Mutating a minibinder against an REase AHJR-like domain

The target is an REase AHJR-like domain-containing protein from Cyanobacteriota.

Target sequence: MSYHKHQSLLEHRRVLTLAREYRSEGYDVTVYPDAKELPEPLSKCPVDLVARGEDSVIAVEVRTRESLTLKGLEDLRRIAETVKHIPGWVFELVVTNPRKPRNVGSTDV

Starting minibinder: RRRLSIDALRVEHEFPDGSGNPMTIRVTFDDFDEDSEEEVRRLFRFLRRAFAASKLFLEFRFRR

Predicted complex (target, then binder):
Amino acid sequence: MSYHKHQSLLEHRRVLTLAREYRSEGYDVTVYPDAKELPEPLSKCPVDLVARGEDSVIAVEVRTRESLTLKGLEDLRRIAETVKHIPGWVFELVVTNPRKPRNVGSTDV
Amino acid sequence: RRRLSIDALRVEHEFPDGSGNPMTIRVTFDDFDEDSEEEVRRLFRFLRRAFAASKLFLEFRFRR
């Protein structure tokens, strides 16, 4: 298993939550698919999960607002352009907004 | 609250070759609320600009 993401715990938890939600909707979900688990055009575009349904397949990427950079968007554009040419596939970008802990990071307070 | 109606940020584009495979990028904003509206607008403009060359249809969703 090739795990290419060591992002925040929040981002990881969001991927798992999305997988659960898609599974409850009847999708067959692969979390952090290896390149061989993707269509060849996507083998160079790692995605966080793939939800395979009866009518469509959803490729999902999770980002925080802090990871939405010009460079990060270049990767997202590449994924979107690739998915555009695969019939029945759609791309979903989930932007998670982790709440800033305001004065709640210490057990003393 | 009244700013939540900006979910009409969808922009529909024709595909250049007219093949009729409309590409939708679904953007889900997780844990955003009215205190985050200005940031959502900024992100929306940023994403529209970033995906303009790809001629994608953006569909926005909000989750708690």

All structures and binding effects here are computed, not measured.

The F15Y mutant is predicted to bind about as strongly as the starting design, which remains the running best. The binder's loop residue F15 has no consistent contact here, and the mutant cannot be placed reliably, so the hydroxyl's role is unclear.

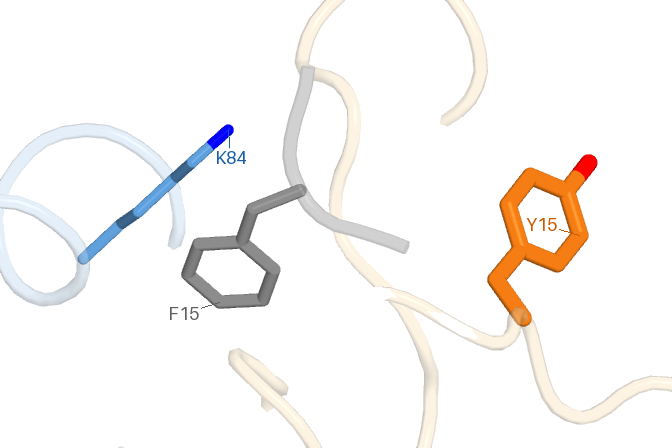
F15Y laid onto the earlier design's pose near target K84, with the old side chain gray, the new one orange and target residues blue. These views use one predicted model apiece and draw its polar contacts as dashes; the text follows the consensus of the predictions, so the two can differ.

Compared with the running best, D30P/F32S/A50S/R63W is predicted to reduce affinity, and its pose is uncertain. Binder D30 normally pairs its backbone with target V95 and N97, and proline lacks the amide hydrogen for such pairing. The mutant also removes the partners for salt bridges to target R14 and E21, shrinks the side chain lying against V95 to N97 and adds polarity beside L73, so no single cause stands out.

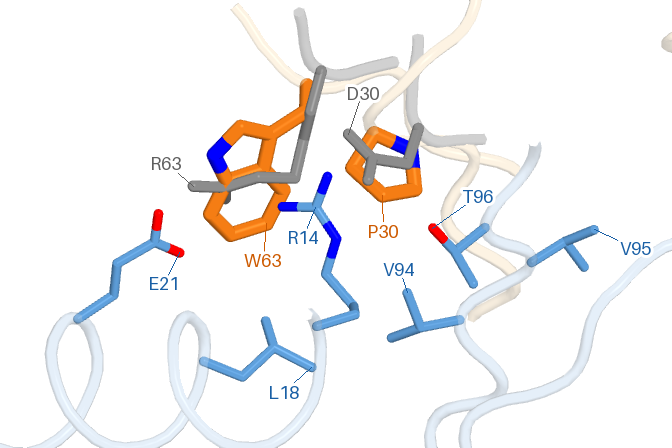
D30P and R63W with target R14, L18, E21 and V94 to T96.

Applied to the running best, R26N/V27W disfavors predicted binding. Both positions lie in the binder's first strand, where R26 hydrogen-bonds through its backbone to target F91 and L93. Asparagine is a poor strand former, and tryptophan may crowd a spot where V27 grazes target L93 and V95, but no dependable pose confirms either idea.

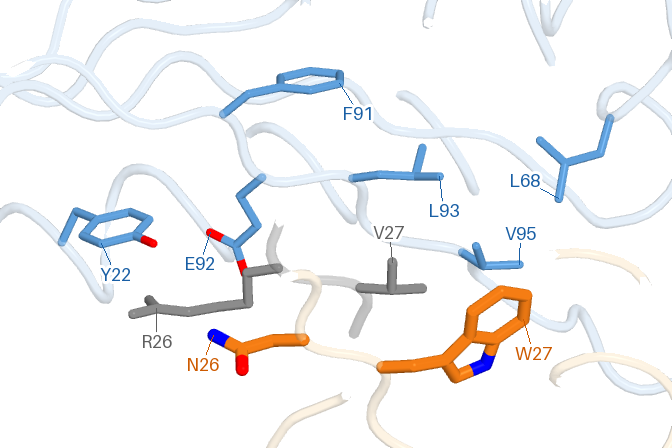
R26N/V27W laid onto the earlier design's pose, with target Y22, L68, F91, E92, L93 and V95.

With N21L, predicted binding is essentially unaffected, and the running best stands. The binder's loop asparagine only brushes target K84 and leucine finds no lasting partner, so little seems to be at stake.

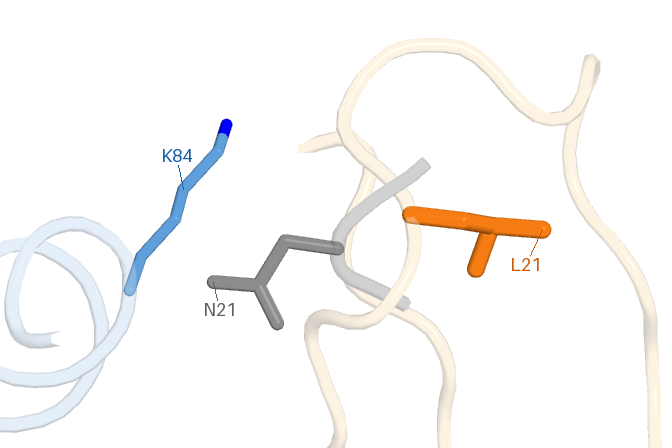
N21L beside target K84.

Judged against the running best, N21Q/T28I/F51Y/S54N has a looser predicted hold, with no reliable pose. Isoleucine cannot make binder T28's side-chain hydrogen bond to target E92. In the binder's helix, F51Y brings a hydroxyl to the contact with target L76 and R77, and S54N alters the hydrogen-bond partner of E81. Any of these could contribute.

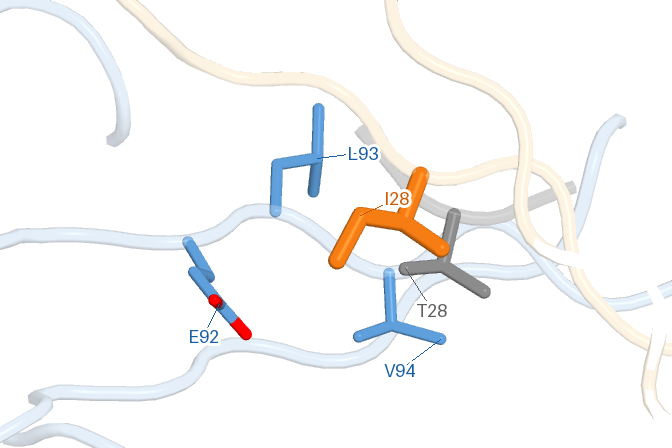
T28I with target E92, L93 and V94.

The I25F mutant is expected to bind about as well as the running best and is not kept. The ring retains this strand position's contact with target F91 and reaches L93, while binder L43 gains target R65 and binder M23 loses K84. Extra bulk seems tolerated but unrewarded.

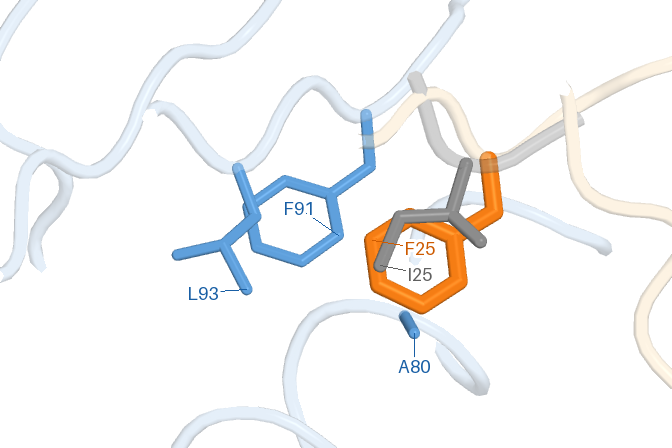
I25F with target A80, F91 and L93.

L56F is predicted to enhance affinity, and it becomes the running best. In the loop after the binder's helix, leucine touches only target A80, whereas phenylalanine spans A80, E81 and K84. The broad ring probably covers more of this target helix, including the aliphatic stems of its charged residues. Binder L43 also comes against target R65.

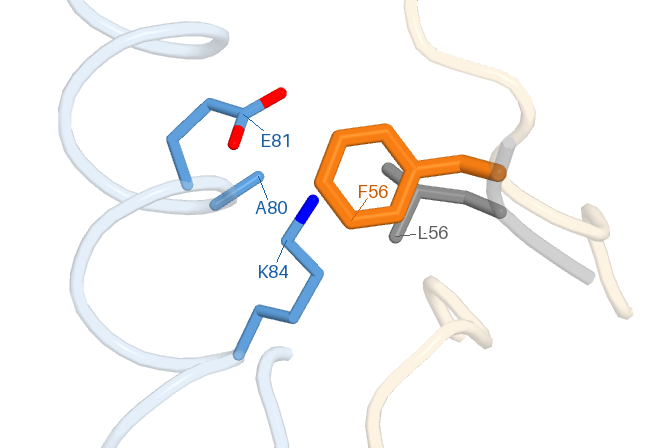
L56F against target A80, E81 and K84.

I25S/D30Q/D31K/L43Y strongly disfavors modelled binding and leaves the pose unresolved. Serine removes hydrophobic bulk from against target A80 and F91, and tyrosine enlarges the residue beside R65. Neutralizing binder D30 and reversing D31 also makes the binder more positive near target R14, K100 and R102, which could be repulsive.

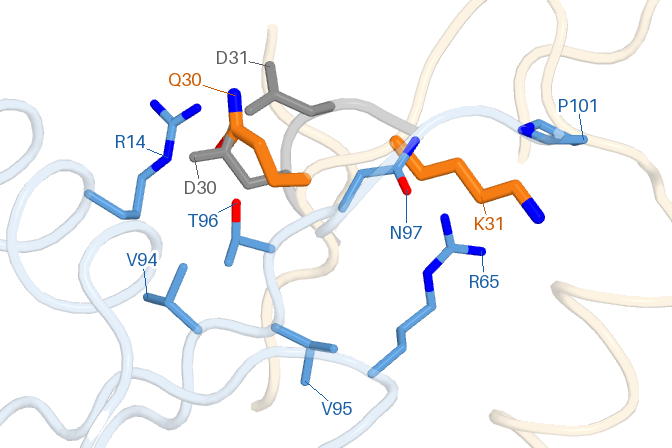
D30Q and D31K with target R14, R65, V94 to N97 and P101.

For R26M/D31W, the prediction is poorer binding. Methionine removes a positive charge next to target E92, and tryptophan puts a large ring in a binder loop that only skims target N97, K100 and R102. Without a trustworthy pose, the contacts cannot explain the loss.

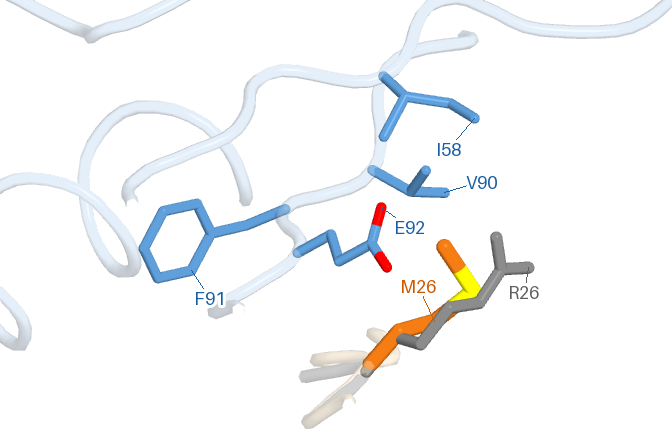
R26M with target I58, V90, F91 and E92.

The predicted hold of I25V/R26Y/D31G/F32Y is much firmer than that of the running best, which it replaces. Binder Y26 keeps the strand pairing and the E92 contact and adds target V90, as suits an aromatic lying across a sheet. G31 makes a backbone hydrogen bond to target N97, perhaps through glycine's flexibility. V25 still meets target F91, and Y32 keeps phenylalanine's partners. Elsewhere, binder D30 gains a hydrogen bond to target T96 and binder R61 a salt bridge to E92, while binder F46 loses T69 and L70. The credit cannot be divided among the mutations.

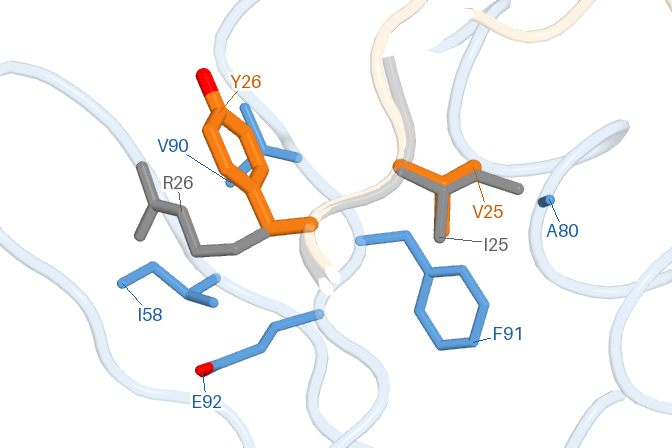
R26Y and I25V with target I58, A80, V90, F91 and E92.

The Y26W/S36F/R42F/L43F mutant is predicted to bind far more weakly than the running best. Yet binder W26 adds target I58, F36 lies against N97 and R99, F43 adds L68, and F42 removes a positive charge near R65. Binder E39 does lose its salt bridge to target R99, and binder D30 its contact with V94, but these changes hardly explain so large a drop.

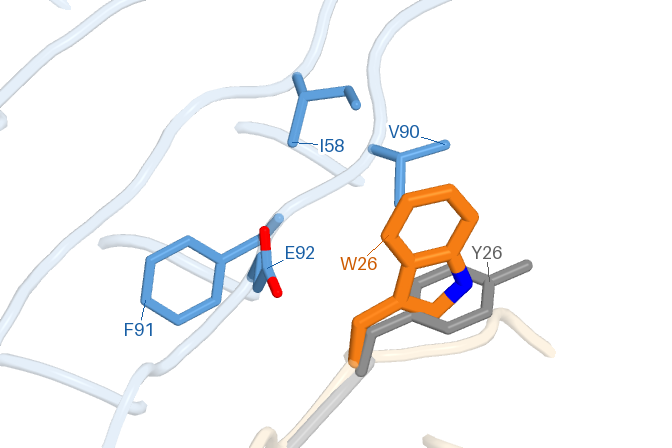
Y26W with target I58, V90, F91 and E92.

S54A is expected to reduce affinity relative to the running best. The binder's helical serine sits only loosely against target R77 and E81 in this model, and alanine rests on R77. Since serine hydrogen-bonds to E81 in the starting design, the missing hydroxyl is the likely cost.

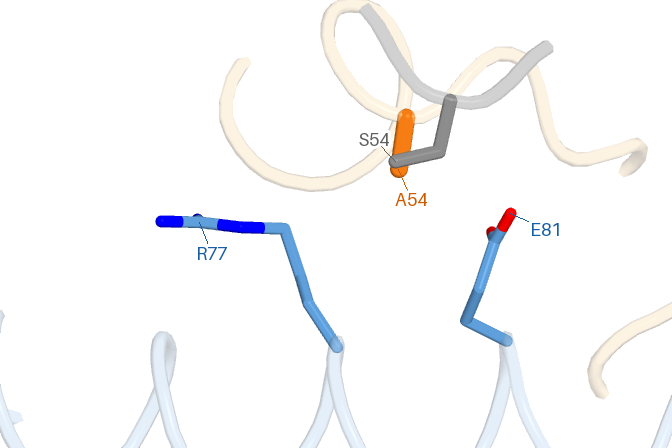
S54A beside target R77 and E81.

S36D/F46R favors predicted binding and is carried forward as the running best. Where the binder's loop serine only grazes target N97, aspartate hydrogen-bonds to it and forms a salt bridge with R99, a good match for this basic loop. In the binder's helix, R46 keeps target L73 but gives up L68. The aspartate looks the likelier source of the gain, though neither mutation is tested alone.

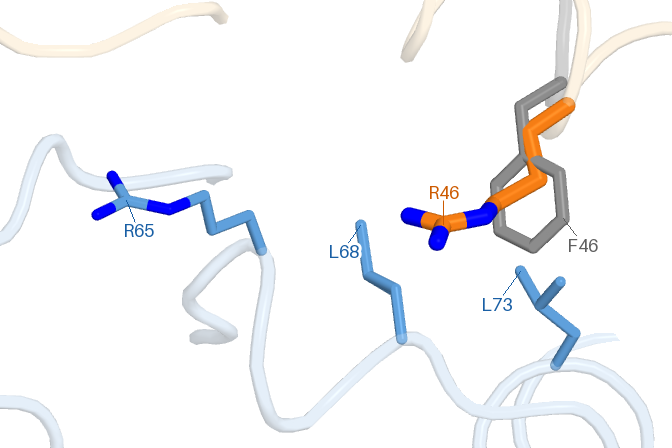
F46R with target R65, L68 and L73.

M23N/D30A leaves predicted binding about the same, so it is not adopted. Binder N23 trades a packing contact for a hydrogen bond to target K84. A30 loses the R14 salt bridge and the T96 hydrogen bond but keeps its backbone pairing with V95 and N97. Either that pairing matters more than the carboxylate, or new contacts compensate, including those of binder R63 and R64 with target L18 and R14.

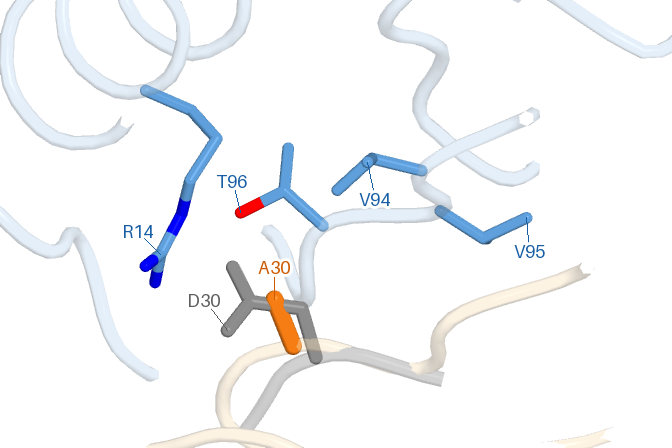
D30A with target R14, V94, V95 and T96.

Against the running best, V25I/V27L/F51Y/F56L has a far looser predicted hold. Binder I25 and L27 keep their partners, target F91 and L93, but Y51 loses L76, and L56 retreats to a marginal contact with A80. This reverses the helpful L56F, so it plausibly accounts for part of the drop. Binder F15, which in the running best lies against target I58, V90 and E92, also loses all three.

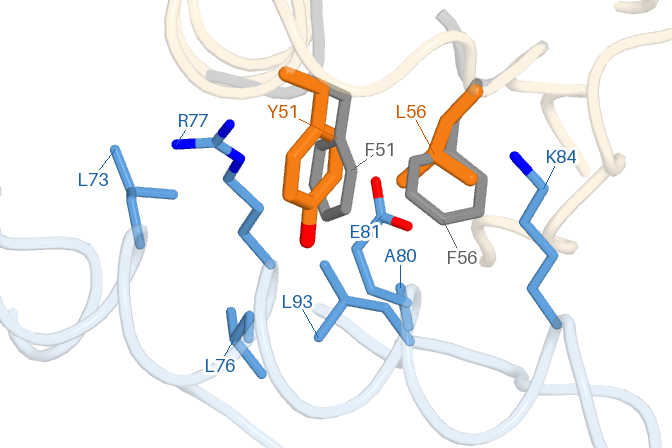
F51Y and F56L with target L73, L76, R77, A80, E81, K84 and L93.

The E12S/V25E mutant is predicted to bind much more weakly than the running best. The binder's loop residue E12 has only a glancing contact with target E25, which serine loses. The new glutamate at binder position 25 still meets target F91, but placing a charge on that hydrophobic surface is probably costly. Binder F15 again loses target I58, V90 and E92.

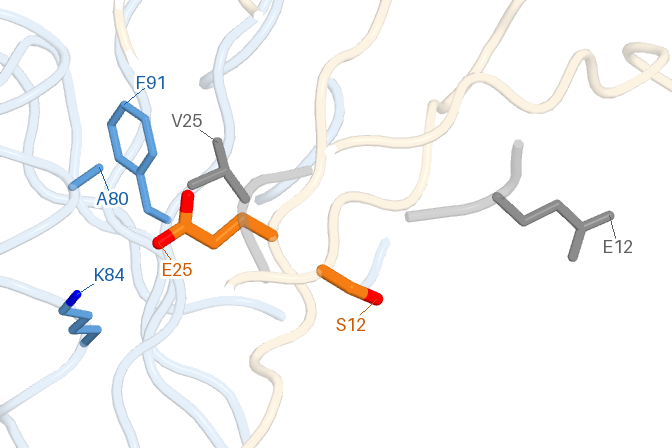
V25E and E12S, shown with target A80, K84 and F91.

The best design overall carries I25V/R26Y/D31G/F32Y/S36D/F46R/L56F. It is predicted to bind far better than the start, with a confidently modelled interface.

Final sequence: RRRLSIDALRVEHEFPDGSGNPMTVYVTFDGYDEDDEEEVRRLFRRLRRAFAASKFFLEFRFRR

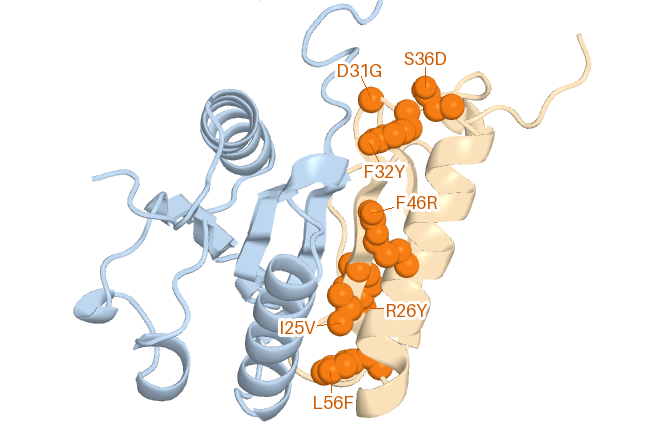
The final complex, with the target pale blue, the binder pale orange and side chains that differ from the start as orange spheres.

The predictions favor a binder that extends the target's sheet, with binder positions 26, 28 and 30 pairing their backbones along target F91 to N97. Around that strand, they favor a hydrophobic residue at binder 25 against target F91, tyrosine at 26 over V90 and E92, threonine at 28 for E92, glycine at 31 and an aromatic at 32 by N97, and aspartate at 36 for R99, although most of these are supported only in combination. Binder F15 covers target I58, V90 and E92, while L47 and F51 supply hydrophobic contacts to L93 and L76. The clearest single preferences are phenylalanine at binder 56, across target A80, E81 and K84, and serine over alanine at 54, where it hydrogen-bonds to R77 and E81 in the final model.

The predictions argue against sets of mutations that put proline in the pairing strand, a polar or charged residue at binder 25 or tyrosine at 51, and against piling on large aromatics merely to add contacts.